Designing a nanobody against a DNA-binding protein

The target, a DNA-binding protein: MRPFLTSDDVMAITGYSRSQAYLIISELNRELEKQGYMTRRGCVPSRFFCKKYFVDEDQVEEVLTCNTVLAQSAAPI

The starting nanobody, numbered sequentially along its chain: QVQLVETGGGLVQPGGSLRLSCTASGFTVSTYIMTWYRQAPGKQRELVAVIMGPADITNYTDSVRGRFTISRDNTKNMVYLQMNSLKPEDTAVYYCNVYDSSSWGQGTQVTVSS

Predicted starting complex, target first:
Amino acid sequence: MRPFLTSDDVMAITGYSRSQAYLIISELNRELEKQGYMTRRGCVPSRFFCKKYFVDEDQVEEVLTCNTVLAQSAAPI
Amino acid sequence: QVQLVETGGGLVQPGGSLRLSCTASGFTVSTYIMTWYRQAPGKQRELVAVIMGPADITNYTDSVRGRFTISRDNTKNMVYLQMNSLKPEDTAVYYCNVYDSSSWGQGTQVTVSS
């Protein structure tokens, strides 16, 4: 399990737009800051996101890995 | 304008099956995180299942995992909940919704009784 998700990862998981994905990450990081954690703009802890959005962690790695492989194999020849 | 209509509920014996349907209008289910919730008498509404993304990532609350299956048909703009091996504790009004929405439909009643 990758420790952090970017906006591209959130888009691939949820199907939301890039702007929605940024808003989600920003809001979750604001919540973590209220709990006393340091955060970094543009990424969110993967387990925290999965808990908040009721996402199956096992499926996340398959989706993100599969998208990477498909994008590489679809390159024009 | 935005509407979600739940159907397919009914009375069923323990161990039976039902398929709930959710018809969406005014928006496209494929671009949202779609959920099923349920509320038993005297209890808080609880999340049952979720489906999201172009890969149809799903998850379930532990009490229904392995018995219920959420799915959707994006060409018909519909969401489904297949409920198998039903138990009396599954008795509730079932609601379909967009994740984190405060706007609820009427729901559909599922009653599991011998």

All structures and effects described here are computed predictions, with no binding measurements behind them.

1. The first candidate makes Gly53Arg in CDR2 and Tyr99Asn in CDR3. Predicted affinity falls sharply, and the starting design remains the parent. In that design, Gly53 forms a backbone-to-backbone hydrogen bond with target Thr14, while Tyr99 lies against target Tyr53 and hydrogen-bonds to the target's Lys52 backbone. The candidate has no reliable pose, but arginine may crowd the close backbone approach, and asparagine may be too short to replace tyrosine.

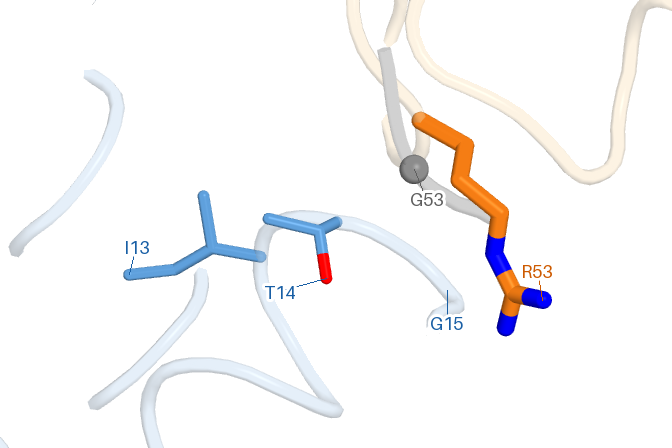
Gly53Arg beside target Ile13, Thr14 and Gly15, with the old side chain gray, the new one orange and target residues blue. In every panel, a dashed line is a polar contact in that particular model; the text follows the consensus of the predictions, so the two can differ.

2. Ile57Thr and Thr58Ala, both in CDR2, are expected to reduce affinity greatly, and neither is kept. The parent's Ile57 rests on target Ile13, Gln59 and Val63, and its Thr58 hydrogen-bonds to that glutamine through the backbone. No convincing complex emerges. Alanine retains the backbone groups, so the smaller, more polar threonine on a largely hydrophobic patch is the likelier cause, though it is not tested alone.

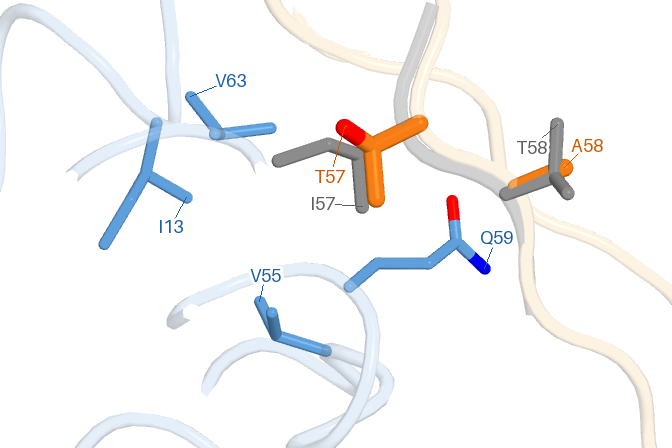
Ile57Thr and Thr58Ala overlaid on the parent's pose, with target Ile13, Val55, Gln59 and Val63.

3. With Thr58Asn and Tyr99Arg, predicted affinity rises, and this candidate becomes the parent. Asn58 preserves the backbone bond to target Gln59. Arg99, like the tyrosine before it, bonds to the target's Lys52 backbone and packs against its Tyr53. Arginine suits such a site because it can donate hydrogen bonds while lying along an aromatic ring. Still, the contacts are unchanged and do not explain the gain.

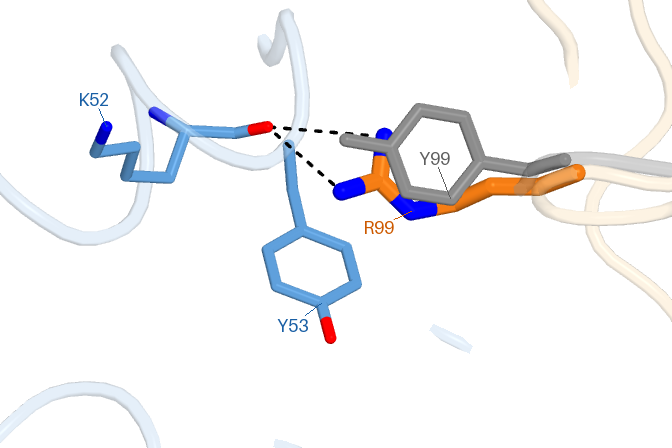
Tyr99Arg with target Lys52 and Tyr53.

4. Tyr32Lys in CDR1 is paired with Gly53Tyr. A large loss of affinity is predicted, so the parent stays. Its Tyr32 only grazes target Tyr16, whereas its Gly53 meets the backbone of target Thr14 directly. The candidate cannot be placed with confidence, which again suggests, without isolating the cause, that there is little room at binder position 53.

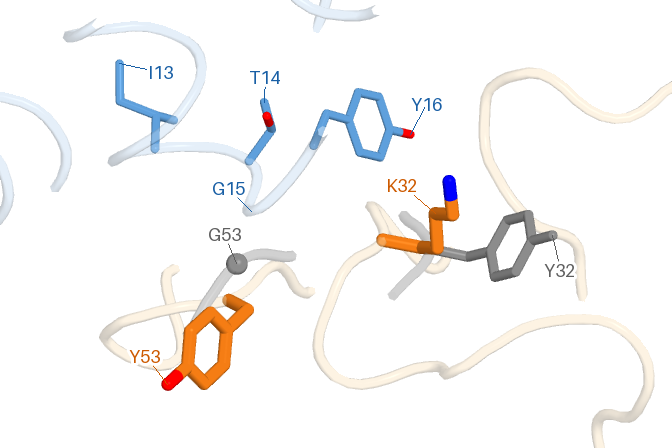
Gly53Tyr and Tyr32Lys near target Ile13, Thr14, Gly15 and Tyr16.

5. Ile57Leu and Asn58Asp leave predicted affinity about level, and the parent is retained. Leucine keeps isoleucine's contacts with target Ile13, Gln59 and Val63 and also reaches Val55. Aspartate keeps the backbone bond to target Gln59 and adds a side-chain hydrogen bond to it. Extra contacts need not bring a net gain, perhaps because a carboxylate must give up water to make them.

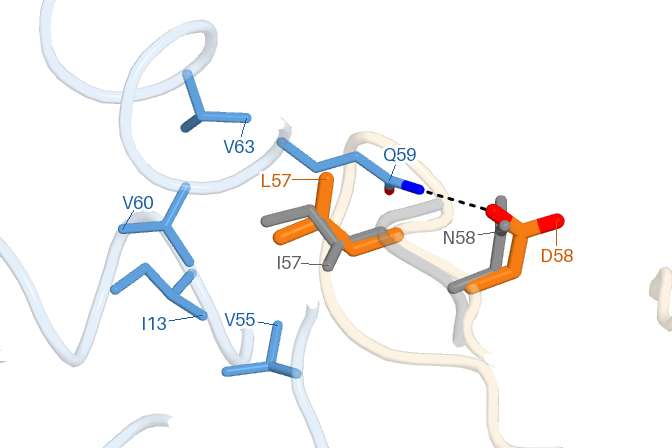
Ile57Leu and Asn58Asp among target Ile13, Val55, Gln59, Val60 and Val63.

6. This candidate combines Tyr32Lys, Pro54Leu in CDR2, Asn58Tyr and Arg99Phe. Predicted affinity falls steeply, and the changes are dropped. Lys32 still brushes target Tyr16, and Tyr58 keeps the backbone bond to target Gln59 while packing against it. Leu54 loses proline's light touch on target Ala12 and Gly15. Phe99 packs on target Tyr53, but its side chain cannot donate a hydrogen bond to the Lys52 backbone. That missing bond plausibly contributes, as may the loss of proline's rigidity.

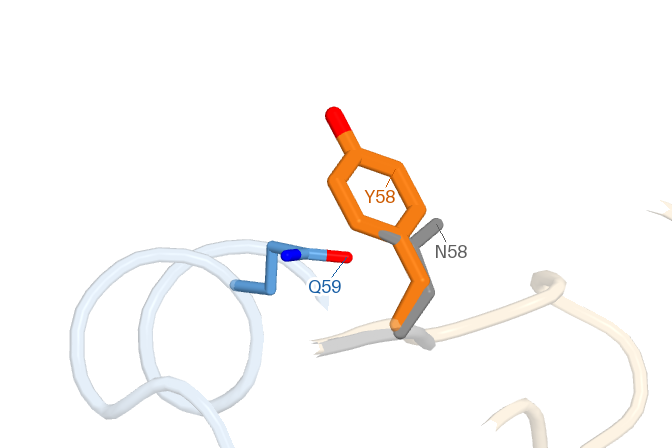
Asn58Tyr next to target Gln59.

7. Tyr32His and the CDR2 change Asp56Asn now accompany Ile57Leu and Asn58Asp. The set is expected to enhance affinity, and all four pass into the new parent. Leu57 covers target Val55, Gln59, Val60 and Val63, leaving Ile13, and Asp58 bonds to target Gln59 through both backbone and side chain. His32 and Asn56, like their predecessors, only skim target Tyr16 and Gln59, respectively. Yet these two changes are all that separate this candidate from candidate 5. One possibility is that removing the binder's Asp56 offsets the charge added at 58, near an acidic stretch of the target.

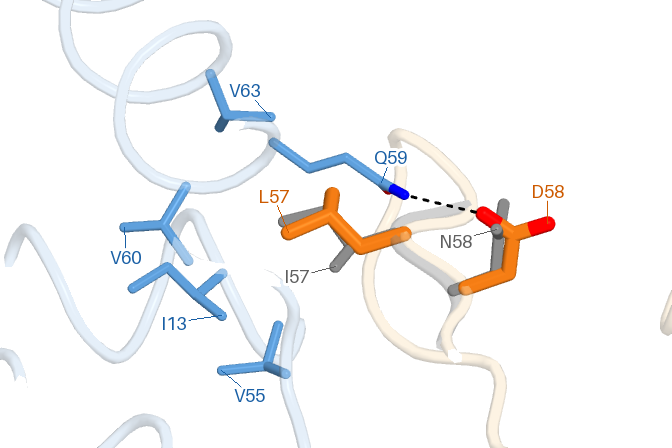
Ile57Leu and Asn58Asp with target Ile13, Val55, Gln59, Val60 and Val63.

8. Ile33Trp in CDR1 comes with Met52Tyr, Pro54Thr and Asn59Arg in CDR2. Modelled affinity drops far below the parent's, and nothing carries forward. The parent's Ile33 fits against target Thr14, Tyr16 and Tyr53, and its Met52 against target Ile13, Thr14 and Val55. Its Asn59 packs on target Phe54 and bonds to that residue's backbone. No dependable pose remains, possibly because larger side chains overfill these sites.

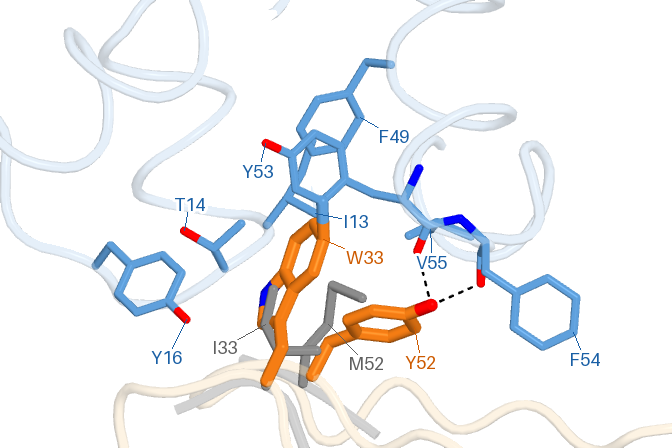
Ile33Trp and Met52Tyr amid target Ile13, Thr14, Tyr16, Phe49, Tyr53, Phe54 and Val55.

9. Thr31Asn in CDR1 joins three reversions, Leu57Ile, Asp58Thr and Arg99Tyr. Predicted affinity falls, so the parent stands. Ile57 regains target Ile13 but gives up Val55 and Val60, and Thr58 keeps only the backbone bond to target Gln59. Tyr99 makes the same contacts as arginine, and residue 31 remains marginal at target Tyr16. The result agrees with the earlier gains, without showing which change matters most.

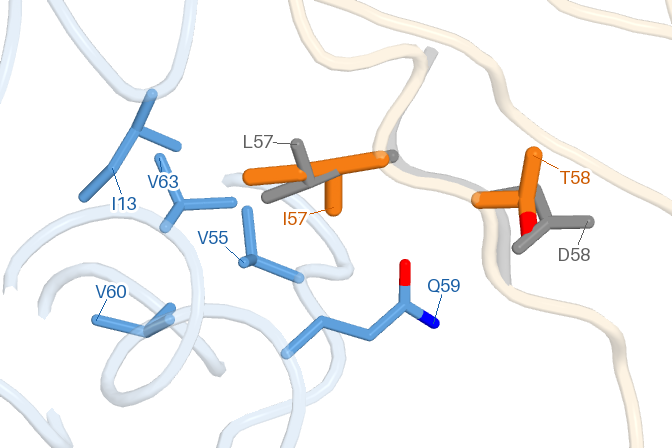
Leu57Ile and Asp58Thr beside target Ile13, Val55, Gln59, Val60 and Val63.

10. Next come Ile33Met, Pro54Ile and Ala55Gly, with Asp100Glu in CDR3. They are expected to reduce affinity severely and are set aside. Of the residues replaced, only Ile33 packs substantially on the target; Ala55 just reaches target Val63, and Asp100 has no lasting contact. The pose becomes uncertain. Losing proline and gaining glycine may loosen CDR2, and methionine may fit less snugly than isoleucine.

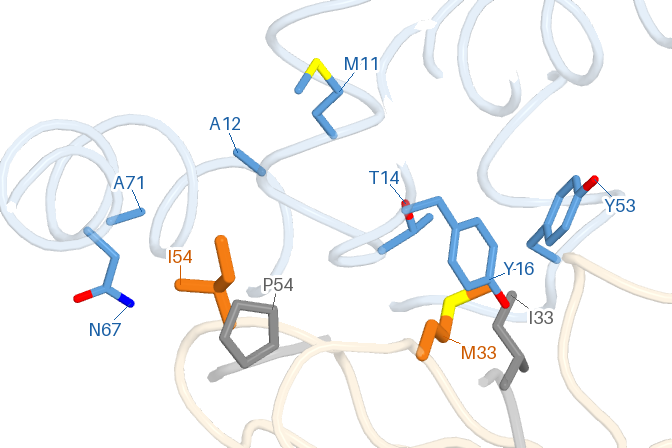
Ile33Met and Pro54Ile with target Met11, Ala12, Thr14, Tyr16, Tyr53, Asn67 and Ala71.

11. Under Thr31Pro, Gly53Ser, Asp58Glu and Arg99Tyr, predicted affinity falls a long way, leaving the parent in place. No trustworthy pose is found. Tyrosine at 99 is compatible with docking in earlier designs, so suspicion shifts to the other changes. Even serine might disturb the backbone bond to target Thr14, proline could reshape CDR1, and glutamate could overshoot target Gln59.

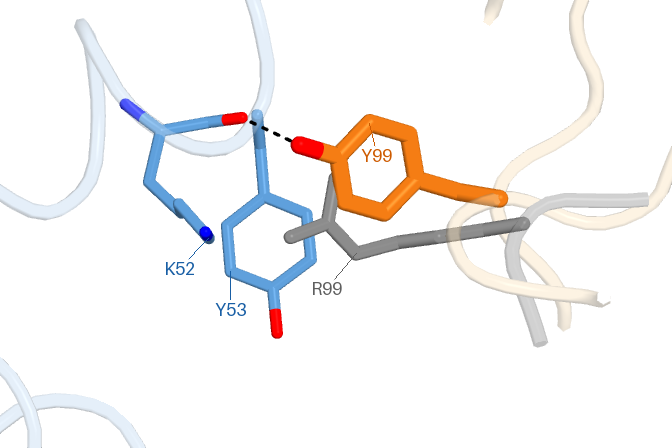
Arg99Tyr alongside target Lys52 and Tyr53.

12. The changes here are Pro54Tyr, Leu57Gln, Asp58Phe and Arg99Asn. Much weaker binding is predicted, and the parent is unchanged. The candidate's placement is unresolved, so only the chemistry offers clues. Glutamine brings a polar amide to the target valines that leucine covers, phenylalanine cannot make aspartate's side-chain bond to target Gln59, and asparagine may not reach the target's Lys52 backbone.

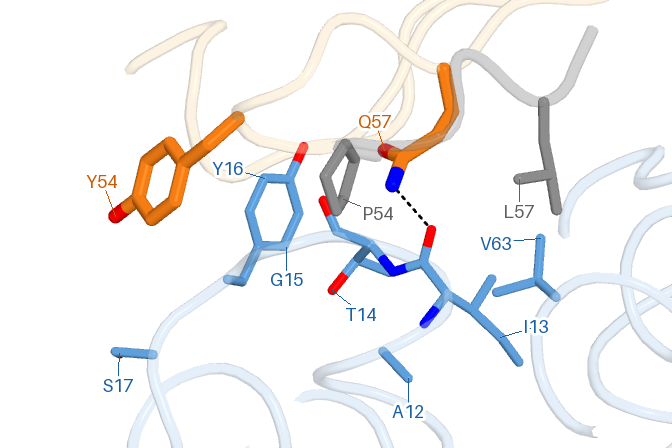
Leu57Gln and Pro54Tyr with target Ala12, Ile13, Thr14, Gly15, Tyr16, Ser17 and Val63.

13. Gly53Gln, Pro54Arg, Arg99Lys and Asp100Arg together are expected to reduce affinity sharply, and none is adopted. Arg54 gains a bond to the target's Ala12 backbone, Arg100 packs on target Ile24 and forms a salt bridge with Glu27, and Lys99 preserves arginine's contacts. However, Gln53 rests on target Gly15 and loses the backbone bond to Thr14. Nearby, Met52 leaves target Ile13, Leu57 shifts from target Val55 to Ile13, and Asp58 loses its backbone bond to target Gln59. New contacts at the edge apparently cannot compensate for a disturbed CDR2.

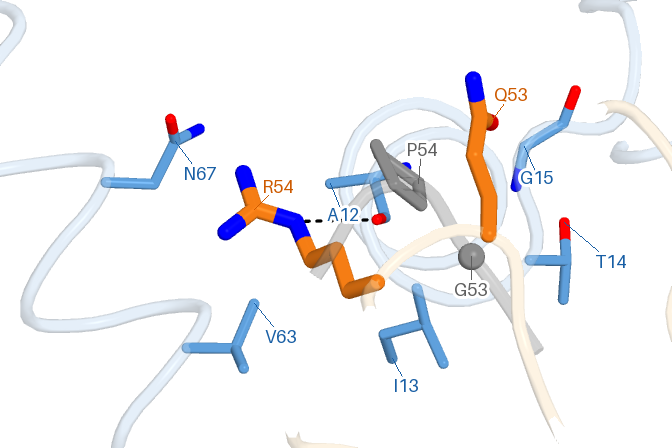
Gly53Gln and Pro54Arg near target Ala12, Ile13, Thr14, Gly15, Val63 and Asn67.

14. Val50Ile in CDR2 is combined with Asn56Ser, Leu57Trp and Arg99Asn. Predicted affinity falls heavily, so the parent holds. Its Val50 packs on target Phe54, and its Leu57 sits among the target's valines. Both replacements are hydrophobic but larger, and crowding could explain why no clear pose is obtained. The short asparagine at 99 is an equally plausible cause.

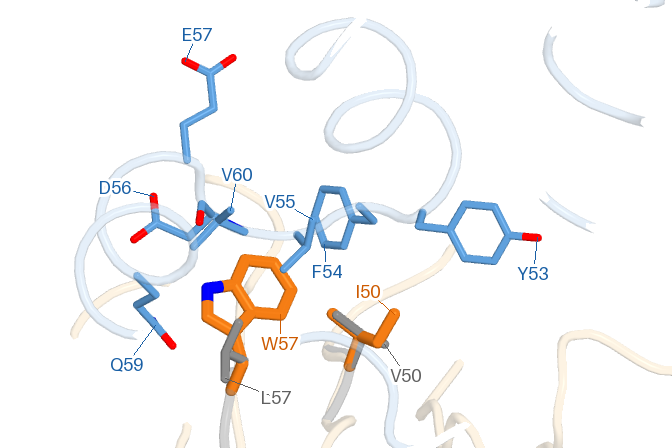
Leu57Trp and Val50Ile overlaid on the parent's pose, with target Tyr53, Phe54, Val55, Asp56, Glu57, Gln59 and Val60.

15. For Ile33Trp, Pro54Arg, Asp58Lys and Arg99Thr, the prediction is a major loss of affinity, and the parent is kept. The modelled complex is too uncertain to interpret. Binder residues 33 and 99 both pack on target Tyr53 in the parent, so enlarging one and shortening the other may spoil that shared site. Lysine also cannot accept a side-chain hydrogen bond from target Gln59 as aspartate can.

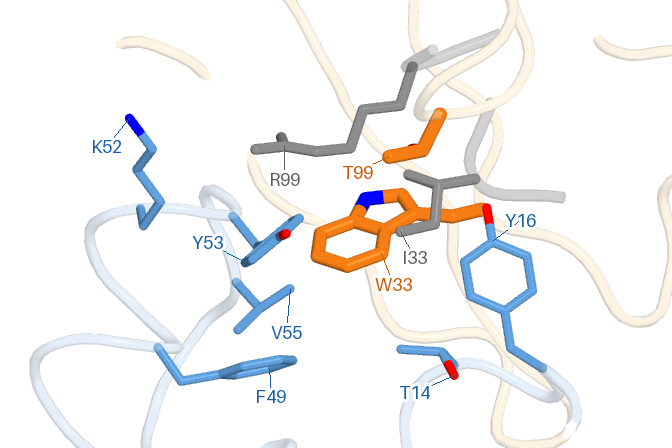
Ile33Trp and Arg99Thr with target Thr14, Tyr16, Phe49, Lys52, Tyr53 and Val55.

16. Met52Val, Leu57Lys, Asn59Leu and Arg99Val are expected to reduce affinity greatly, and they are discarded. No credible pose results. Valine has less reach than methionine toward target Ile13 and Val55, and lysine puts a charge on a hydrophobic patch. The side chains of Leu59 and Val99 cannot bond to the target backbone at Phe54 and Lys52, respectively. Any of these could contribute.

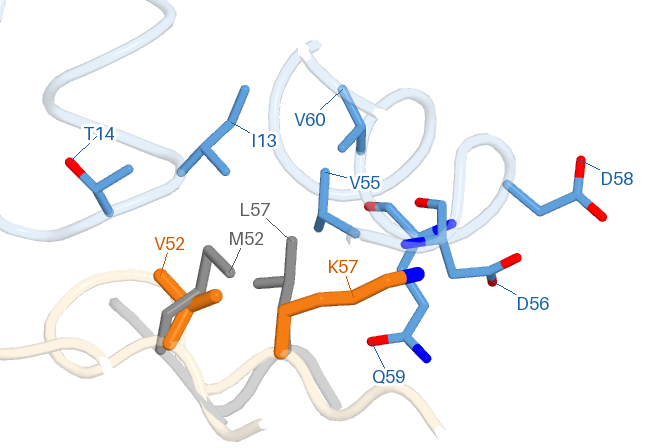
Met52Val and Leu57Lys overlaid on the parent's pose, with target Ile13, Thr14, Val55, Asp56, Asp58, Gln59 and Val60.

The best design overall is candidate 7, which differs from the start by Tyr32His, Asp56Asn, Ile57Leu, Thr58Asp and Tyr99Arg. Its predicted affinity is far higher than the start's, although confidence in the modelled interface is only moderate.

Final sequence: QVQLVETGGGLVQPGGSLRLSCTASGFTVSTHIMTWYRQAPGKQRELVAVIMGPANLDNYTDSVRGRFTISRDNTKNMVYLQMNSLKPEDTAVYYCNVRDSSSWGQGTQVTVSS

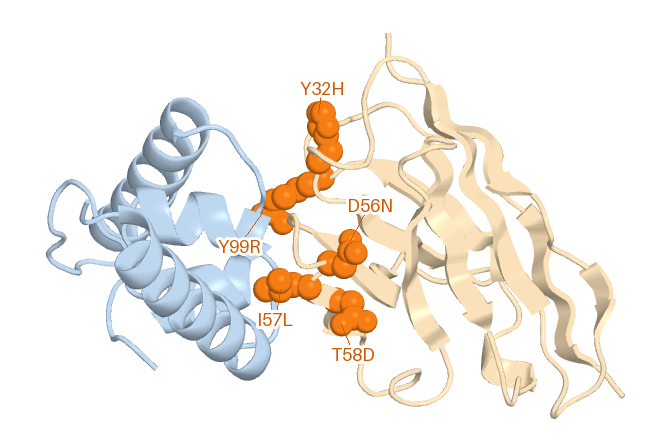
The final complex, with the target pale blue, the binder pale orange and side chains that differ from the start as orange spheres.

For this target, the predictions favor medium-sized hydrophobic side chains framed by hydrogen bonds. The binder's Ile33 and Met52 cover the surface around target Thr14, Leu47 in the framework and Val50 meet target Phe54, and Leu57 lies on target Val55, Val60 and Val63. The target's backbone offers hydrogen bonds at Thr14 to binder Gly53, at Phe54 to binder Asn59, and at Lys52 to a long donor at 99, preferably arginine, which also packs on target Tyr53. Aspartate at 58 engages target Gln59 and fares best in the company of His32 and Asn56.

The predictions argue against replacing Gly53 or Pro54, putting bulky aromatics at 33, 52 or 57, making 57 polar, or using a short or nonpolar side chain at 99. Because every candidate carries several changes, these cautions reflect patterns across combinations rather than isolated effects.